# Designing a minibinder against a DUF1311 domain-containing protein

The target is a DUF1311 domain-containing protein from Morganellaceae.

Target sequence: MMKKYLASIMFPLLISSPLAIADTKQDEQYNNLKPIASDIFKRSVALAEGADDSYQSLKYTDDKTVWRKARDERRALSVDEKKLGDGLSSPFRYCIHLSAQSRLLWGQAIPEGKIDVSTFKSYLTAKKDCEDQLNNPPEDKSNLRAVEL

Starting binder sequence: MKARALVNTNFPGAKLEVKLDSPTTVTLTITFPDGGTTVKRTFPLDPDDDEAYATVYVYPPGGDDDDDADAAPLATVDLEIER

Here is the predicted structure of the unmutated complex.
Amino acid sequence: MMKKYLASIMFPLLISSPLAIADTKQDEQYNNLKPIASDIFKRSVALAEGADDSYQSLKYTDDKTVWRKARDERRALSVDEKKLGDGLSSPFRYCIHLSAQSRLLWGQAIPEGKIDVSTFKSYLTAKKDCEDQLNNPPEDKSNLRAVEL
Amino acid sequence: MKARALVNTNFPGAKLEVKLDSPTTVTLTITFPDGGTTVKRTFPLDPDDDEAYATVYVYPPGGDDDDDADAAPLATVDLEIER
């Protein structure tokens, strides 16, 4: 039974939310977060690109070192992405999404060395969107509306 | 399950629904106000993560060239799901 309107209780938190990004303070936030986002971008891409190596390490090596390092990095990414802020309002939200998609893709590869095409496409979309955020400071978002579901 | 979305669309009356189909699969349903046109998109969830994110680009029927930079989607939805 989920469905207690706990999500709607969080609405007051969003009222004062900086979803409207507007000025020099916004530029300062962007610049402060950009090095962190760049690091997360590189690490997320490396995790996803190394997924087959992790599978091979787990399946066919005795010491499993490559797999273990990737597993630990996957866990670190899930923590470090939170440094970028809220997953919907952060100026680097798509880098948060990229971290999540790279970790999902990696996890899919481990059982049988296979990933879903749809997961790979989602990863590529997040990669492009994160890269766009790294290259382009945020702009006015007049058509955006936030909803709780 | 708890879900939030950031929606960019020229159809401000569009309604969104999120349904958890299984521990690893969720469906986003978007209903547009102009006669109830409904679009559904299904996403995998990472069972190891408490939060999942997706970005959905919704195109008109027959708009199958996602590679066309000039194509305009009906909506872009950034979705966050927390379990």

All structures and binding effects described here come from computational prediction, not laboratory measurement.

## 1. Binder positions 6 and 53

Would mutating leucine 6 to tyrosine and tyrosine 53 to arginine give a better predicted binder than the starting design?

Prediction: No, a far worse binder, so the starting design remains the parent (the best design so far).

In the parent, Leu6 in strand 1 rests against the target's Leu144 and Ala146. Tyr53 in strand 5 covers target Gly87, Ile96 and His97, and makes a backbone hydrogen bond to Gln101. The variant cannot be placed reliably. Added bulk or charge at these largely nonpolar contacts could be responsible.

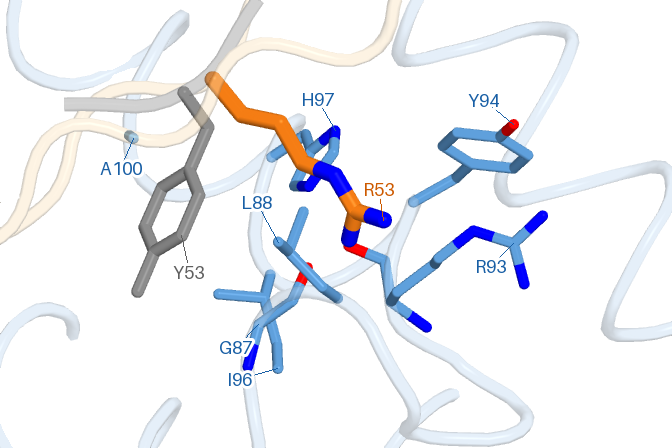
Tyrosine 53 to arginine, laid onto the parent's pose near target Gly87, Ile96 and His97, with the old side chain gray, the new one orange and target residues blue. These views use one predicted model apiece and draw its polar contacts as dashes; the discussion ignores those that don't recur across predictions.

## 2. Binder positions 16 and 46

Does mutating leucine 16 to isoleucine and aspartate 46 to glutamate make the binder less effective at binding in the model?

Prediction: Yes, less effective. The parent stays.

Leu16 in strand 2 touches the target's Leu149, while Asp46 in a loop forms a salt bridge with target Arg74 and lies against Leu104. Both mutations preserve the chemistry and alter the shape, yet no dependable pose emerges to show which matters.

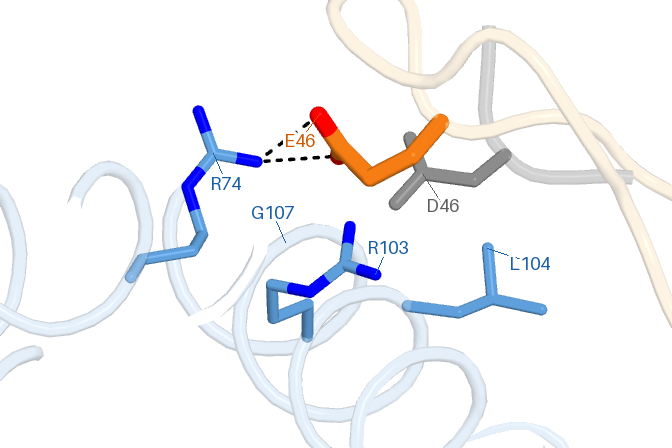
Aspartate 46 to glutamate, with target Arg74, Arg103 and Leu104.

## 3. Binder positions 6 and 57

Compared with the parent, does predicted binding improve on mutating leucine 6 to valine and tyrosine 57 to phenylalanine?

Prediction: No, binding declines sharply, and the variant is dropped.

Valine has less reach than Leu6 toward the target's Leu144 and Ala146. Phenylalanine lacks the hydroxyl of Tyr57, a strand 5 residue that hydrogen-bonds to target Asp129. Either loss might hurt, but the variant's placement is too uncertain to tell.

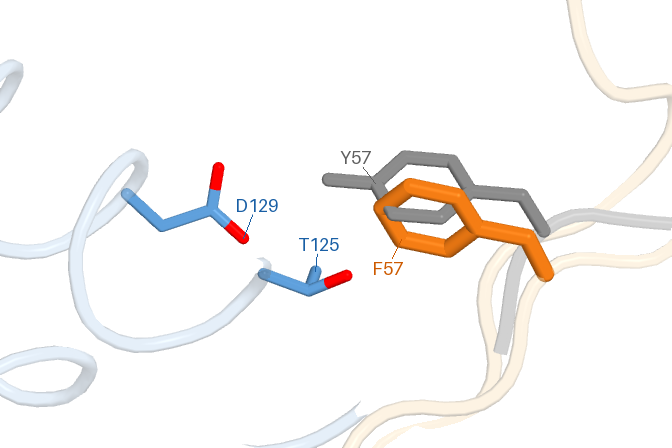
Tyrosine 57 to phenylalanine, laid onto the parent's pose near target Thr125 and Asp129.

## 4. Binder positions 8 and 57

Is predicted binding increased, decreased or unchanged by mutating asparagine 8 to lysine and tyrosine 57 to arginine?

Prediction: Increased. This variant becomes the parent.

Asn8 in strand 1 touches the target's Leu144. Lys8 instead lies along target Leu88 and Ser142, hydrogen-bonds to the Leu88 backbone and forms a salt bridge with Asp140, although it also approaches positively charged Arg93. At binder position 57, the hydrogen bond to target Asp129 becomes a salt bridge.

Both new positive charges find acidic partners, which plausibly outweighs the loss of the binder's Arg4 salt bridge to target Asp86 and its Ala3 backbone bond to target Leu149. Neither mutation can be credited alone.

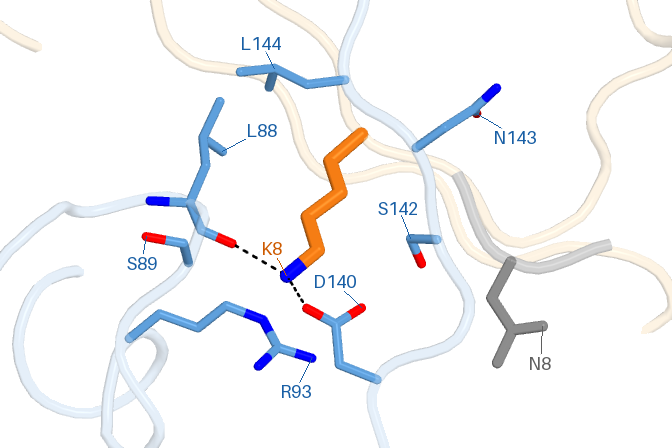
Asparagine 8 to lysine, with the old binder laid onto the new pose near target Leu88, Arg93, Asp140 and Ser142.

## 5. Binder positions 16, 46 and 76

Does mutating leucine 16 to glutamine, aspartate 46 to glutamate and threonine 76 to valine reduce the binder's predicted hold on the target?

Prediction: Yes, the hold is reduced, so the parent is kept.

Leu16 lies against the target's Arg145 in this parent, and Gln16 hydrogen-bonds to it instead. Glu46 keeps the contacts with target Arg74 and Leu104, and Val76 in strand 6, like threonine, only grazes target Tyr94. Nearby, binder Ala14 loses its backbone bond to Arg145 and binder Leu20 leaves target Leu149, suggesting that the region around position 16 is disturbed.

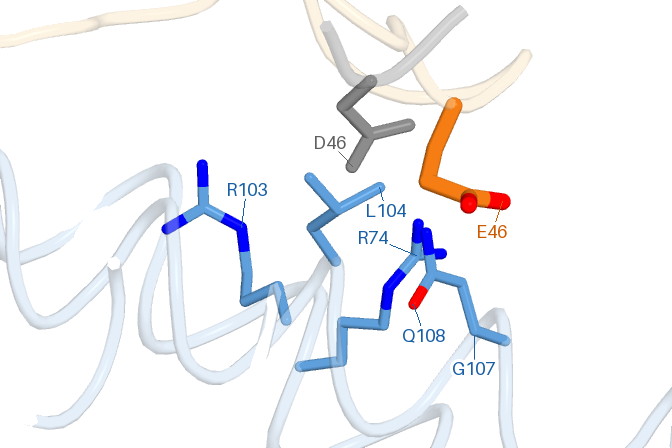
Aspartate 46 to glutamate, with target Arg74, Arg103, Leu104 and Gln108.

## 6. Binder positions 4, 12 and 76

Would mutating arginine 4 to leucine, proline 12 to glutamine and threonine 76 to tryptophan give a better predicted binder?

Prediction: No, a much worse one, which is set aside.

In the parent, Arg4 in strand 1 brushes the target's Val147 and Leu149, Pro12 in a loop makes a backbone hydrogen bond to target Arg145, and Thr76 sits lightly against target Tyr94. The variant has no trustworthy pose, so lost charge, a looser loop and tryptophan's bulk all remain possible causes.

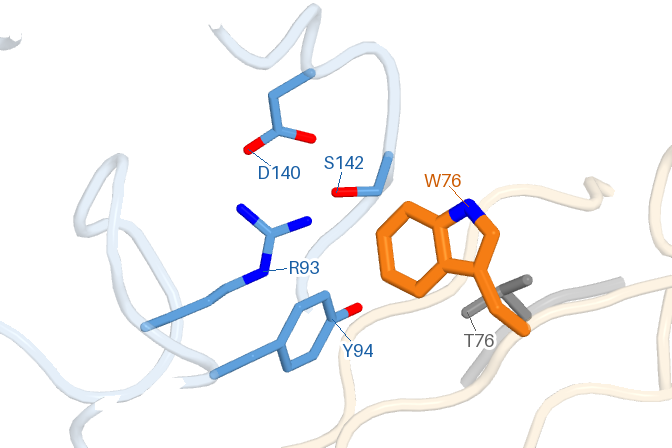
Threonine 76 to tryptophan, with target Arg93, Tyr94, Asp140 and Ser142.

## 7. Binder position 53

Does mutating tyrosine 53 to threonine make the binder less effective at binding in the model?

Prediction: Yes, less effective. Tyrosine stays.

In this parent, Tyr53 spans the target's Gly87, Ile96, His97 and Ala100 and makes a backbone bond to Gln101. Thr53 retains only His97. A small side chain apparently cannot cover this broad patch, and the binder's restored Ala3 and Arg4 contacts do not make up for it.

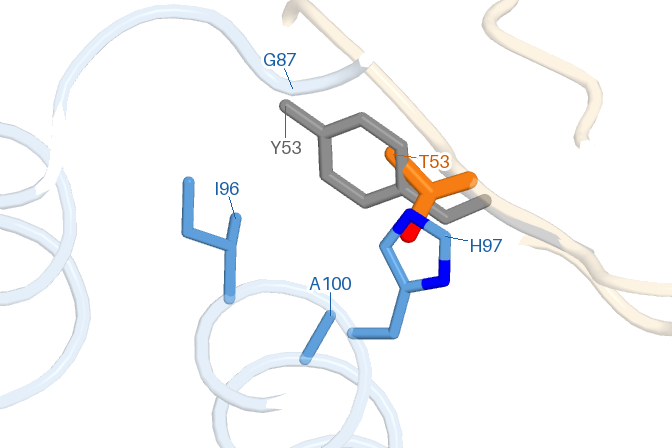
Tyrosine 53 to threonine, with target Gly87, Ile96, His97 and Ala100.

## 8. Binder positions 7, 11 and 53

Compared with the parent, does predicted binding improve on mutating valine 7 to alanine, phenylalanine 11 to aspartate and tyrosine 53 to phenylalanine?

Prediction: No, binding declines, and none of these is kept.

Val7 in strand 1 pairs backbone to backbone with the target's Arg145, whereas Ala7 only skims it. Loop residue 11 loses its faint contact with the same arginine. Phe53 still covers target Gly87, Ile96 and His97 but loses Ala100 and the Gln101 bond, and the whole pose shifts. Alanine favors strands less than valine does, so weaker strand pairing may contribute.

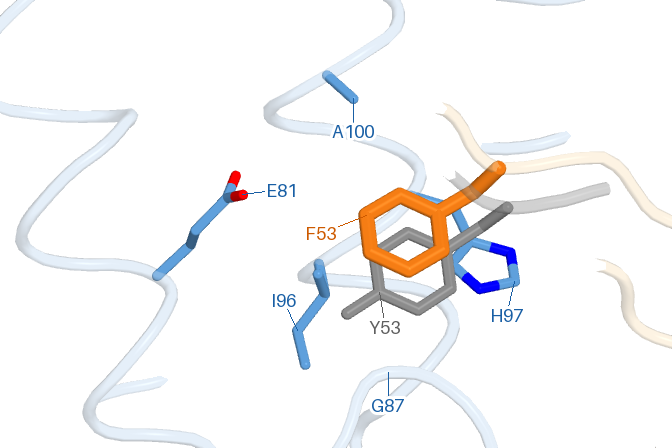
Tyrosine 53 to phenylalanine, with the old binder laid onto the new pose near target Gly87, Ile96, His97 and Ala100.

## 9. Binder positions 55 and 78

Is predicted binding increased, decreased or unchanged by mutating threonine 55 to proline and aspartate 78 to alanine?

Prediction: Greatly decreased. The parent stands.

Thr55 in strand 5 only lightly meets the target's Tyr94 and His97. Asp78 in strand 6 forms a salt bridge with target Arg93, and both touches and hydrogen-bonds to Tyr94. The variant finds no convincing position. Alanine removes the carboxylate and proline tends to break strands, so either could be to blame.

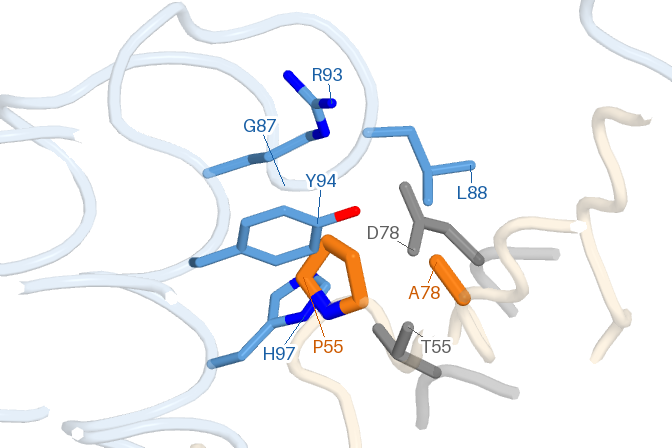
Aspartate 78 to alanine and threonine 55 to proline, laid onto the parent's pose near target Arg93, Tyr94 and His97.

## 10. Binder position 63

Does mutating glycine 63 to alanine reduce the binder's predicted hold on the target?

Prediction: No, the hold is essentially unaffected, and the parent is retained.

Neither residue at this loop position makes lasting contact with the target, which probably explains why the extra methyl group matters little. Binder Leu6 loses contact with target Leu88 at no evident cost.

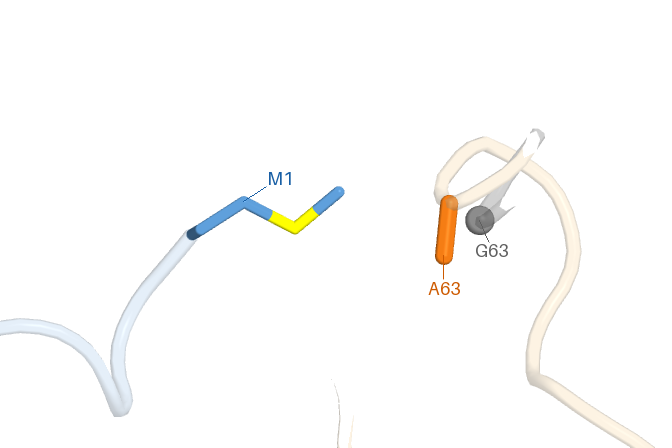
Glycine 63 to alanine, with target Met1.

## 11. Binder position 79

Would mutating leucine 79 to lysine give a better predicted binder?

Prediction: No, a far worse binder. Leucine stays.

Both residues at this strand 6 position only graze the target's Leu88. Yet the pose moves, and binder Lys8 loses its contacts with Leu88. Side chains alternate sides along a strand, and binder residues 78 and 80 face the target, so Leu79 may support the binder's own core, where a charge would be disruptive.

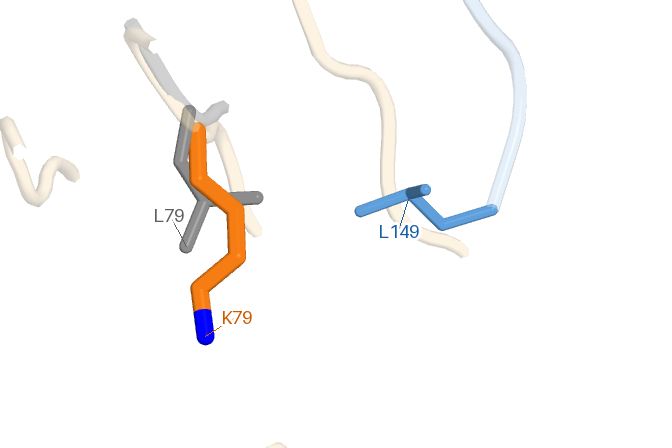
Leucine 79 to lysine, with target Leu149.

## 12. Binder position 5

Does mutating alanine 5 to phenylalanine make the binder less effective at binding in the model?

Prediction: Yes, less effective, so alanine is kept.

Ala5 in strand 1 pairs with the backbone of the target's Val147 and nestles against Val147 and Leu149. Phe5 keeps the backbone bond and the Leu149 contact but no longer fits against Val147. Binder Val18 and Leu20 also lose Leu149, suggesting that the ring crowds its neighbors away.

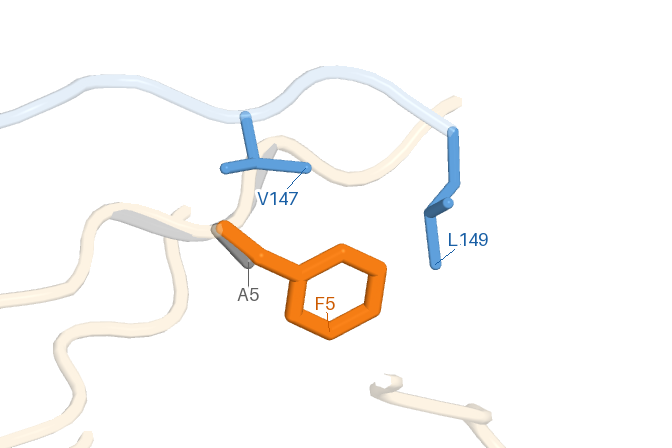
Alanine 5 to phenylalanine, with target Val147 and Leu149.

## 13. Binder positions 8, 76 and 80

Compared with the parent, does predicted binding improve on mutating lysine 8 to leucine, threonine 76 to isoleucine and glutamate 80 to arginine?

Prediction: No, binding declines steeply, and the parent is unchanged.

Leu8 gives up lysine's contacts with the target's Leu88, Asp140 and Ser142, touching Asn143 instead. Ile76 remains marginal at target Tyr94. In strand 6, Arg80 keeps the Leu88 contact and replaces glutamate's like-charge approach to target Asp86 with a salt bridge. That looks favorable, making the loss of Lys8 the likelier cause, though it is not isolated.

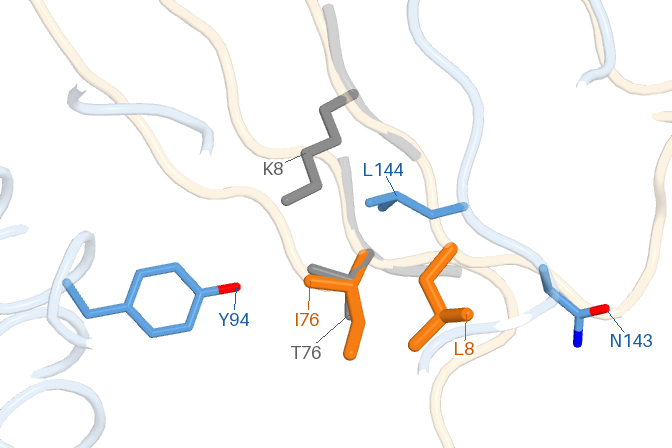
Lysine 8 to leucine and threonine 76 to isoleucine, with the old binder laid onto the new pose near target Tyr94, Asn143 and Leu144.

## 14. Binder position 9

Is predicted binding increased, decreased or unchanged by mutating threonine 9 to serine?

Prediction: Greatly increased. This variant becomes the parent.

Thr9 in strand 1 makes backbone hydrogen bonds with the target's Ser142 and Asn143, while Ser9 has no persistent target contact. Earlier in the strand, binder Ala3 regains its backbone bond to target Leu149, and binder Arg4 regains target Asp86 and Leu88. Unbranched serine may let the strand settle differently. However, the same contacts return in variant 7, so they alone do not explain the gain.

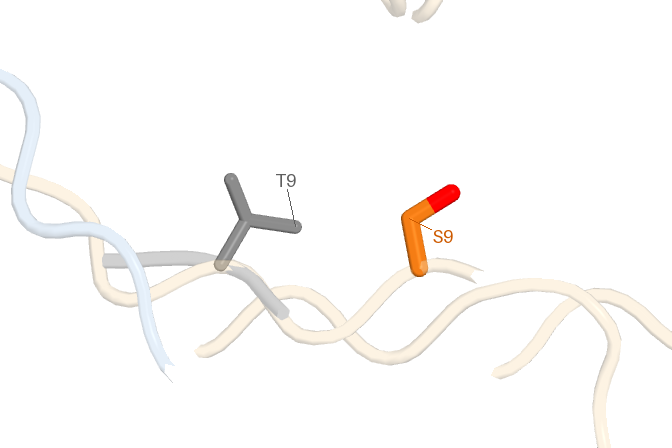
Threonine 9 to serine, with the old binder laid onto the new pose and no target residue close enough to draw.

## 15. Binder positions 7, 53 and 57

Does mutating valine 7 to isoleucine, tyrosine 53 to phenylalanine and arginine 57 to tyrosine reduce the binder's predicted hold on the target?

Prediction: Yes, the hold is much reduced. The variant is dropped.

Ile7 preserves backbone pairing with the target's Arg145 and adds side-chain contact. Phe53 loses target Ala100 but keeps tyrosine's other contacts. Tyr57 touches target Thr125 and turns the Asp129 salt bridge back into a hydrogen bond. The lost charge pair may matter, but these modest changes do not clearly account for so large a fall.

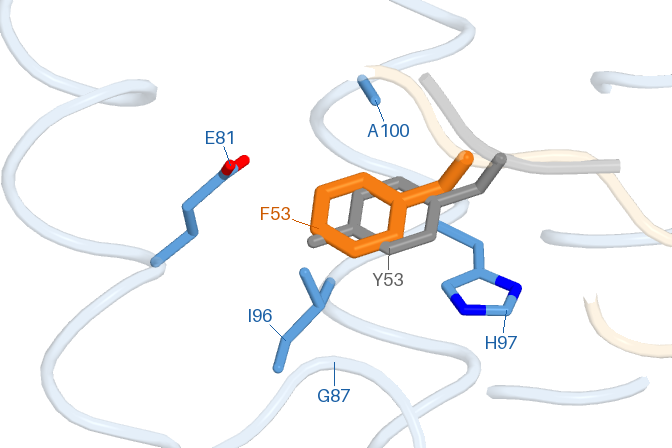
Tyrosine 53 to phenylalanine, with target Gly87, Ile96, His97 and Ala100.

## 16. Binder position 12

Would mutating proline 12 to glutamine give a better predicted binder?

Prediction: No, a roughly equivalent binder, so proline stays.

In this parent, Pro12 no longer contacts the target consistently, and neither does Gln12. That does not clear the same mutation in variant 6, whose parent still bonds to target Arg145 through this position.

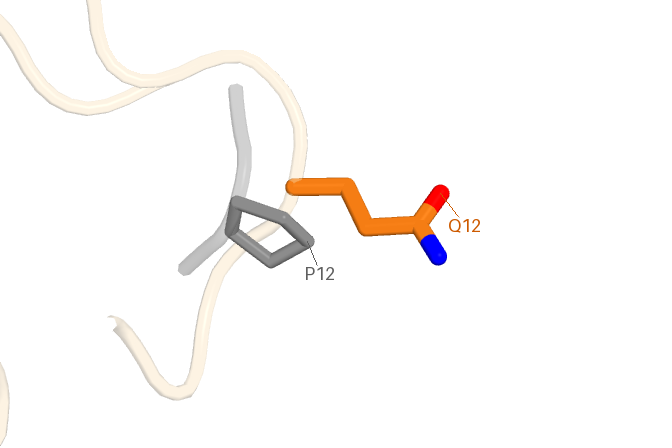
Proline 12 to glutamine, with no target residue close enough to draw.

## 17. Binder positions 44, 54 and 69

Does mutating proline 44 to alanine, alanine 54 to asparagine and alanine 69 to proline make the binder less effective at binding in the model?

Prediction: No, more effective. This variant becomes the parent.

Pro44 in strand 4 rests on the target's Leu104, whereas Ala44 lightly brushes Leu104, Gln108, Asp116 and Thr119. In strand 5, Asn54 hydrogen-bonds to target Ser122, where alanine has no regular contact. Loop position 69 stays off the interface. The new hydrogen bond, a more regular strand or a stiffer loop could each help.

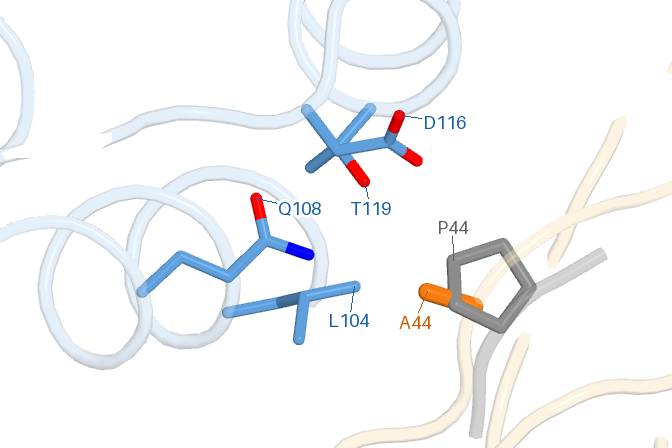
Proline 44 to alanine, with target Leu104, Gln108, Asp116 and Thr119.

## 18. Binder positions 20 and 44

Compared with the parent, does predicted binding improve on mutating leucine 20 to arginine and alanine 44 to proline?

Prediction: No, binding declines. The parent is kept.

In strand 2, Arg20 reaches the target's Leu149, which Leu20 does not steadily touch in this parent, while binder Leu16 loses that contact. Pro44 loses alanine's light contacts, and nearby binder Asp46 parts from target Arg74 and Leu104. Proline may redirect this acidic loop, but earlier parents hold those contacts with Pro44, so the effect likely depends on context.

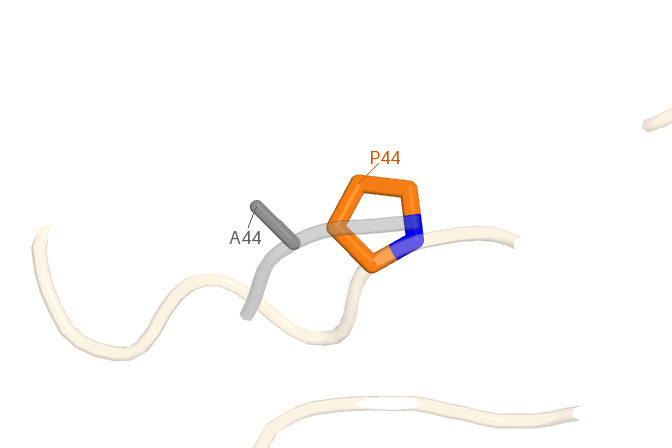
Alanine 44 to proline, with the old binder laid onto the new pose and no target residue close enough to draw.

## 19. Binder position 53

Is predicted binding increased, decreased or unchanged by mutating tyrosine 53 to lysine?

Prediction: Decreased. Tyrosine stays.

Lys53 keeps the contacts with the target's Ile96, His97 and Gln101 and adds a salt bridge to Glu81. However, it leaves target Gly87 and brings its positive charge near Arg103. The new charge pair apparently cannot replace a broad, neutral ring.

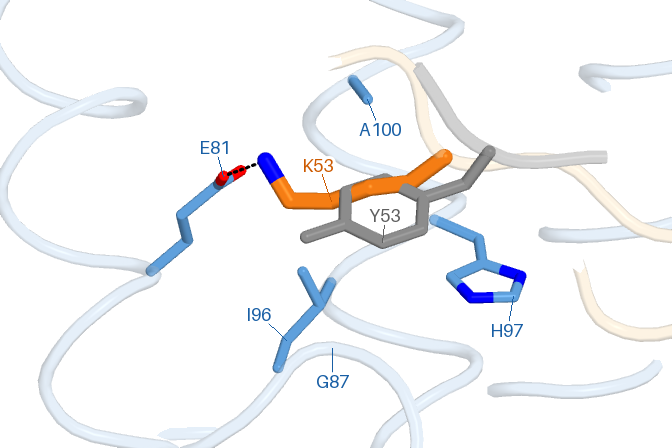
Tyrosine 53 to lysine, with target Glu81, Gly87, Ile96 and His97.

## The best design

Variant 17 is the best overall, with a confidently modelled interface and far better predicted binding than the start. It carries asparagine 8 to lysine, threonine 9 to serine, proline 44 to alanine, alanine 54 to asparagine, tyrosine 57 to arginine and alanine 69 to proline.

Final binder sequence: MKARALVKSNFPGAKLEVKLDSPTTVTLTITFPDGGTTVKRTFALDPDDDEAYNTVRVYPPGGDDDDDPDAAPLATVDLEIER

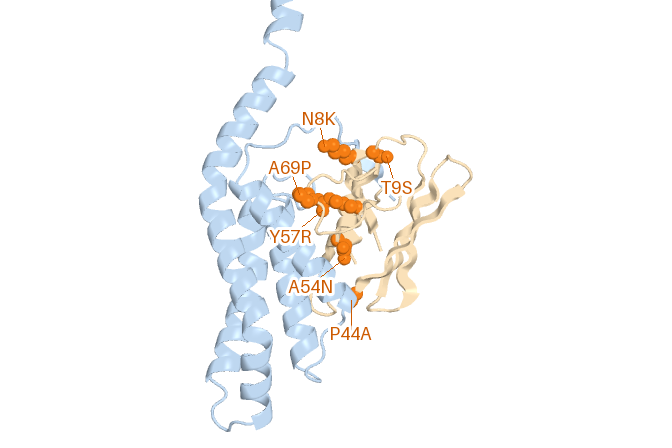
The whole final complex, with the target pale blue, the binder pale orange and side chains that differ from the start as orange spheres.

## What this target wants from a binder

The predictions favor a binder strand that pairs with the target's own, through backbone bonds from binder Ala3, Ala5 and Val7 to target Leu149, Val147 and Arg145. They favor a small residue at binder position 5, leucine at 6 against target Leu144 and Ala146, and serine over threonine at 9. Lys8 belongs to an improved variant, although in the final model it simply touches target Leu144.

Against the target's helices, the predictions favor binder Tyr53 over target Ile96 and His97, surrounded by complementary charges. Binder Asp46 and Asp48 meet target Arg74, Asp49 meets Arg103, and Asp78 meets Arg93 and Tyr94. Binder Arg4 and Arg57 pair with target Asp86 and Asp129, and binder Asn54 hydrogen-bonds to target Ser122. Support for these polar positions comes from modelled contacts and combined mutations, so their individual worth is uncertain.

The clearest things to avoid, by these predictions, are a bulky ring at binder position 5, a small or positively charged replacement for Tyr53, and lysine in place of Leu79. A new salt bridge alone is no assurance of better predicted binding.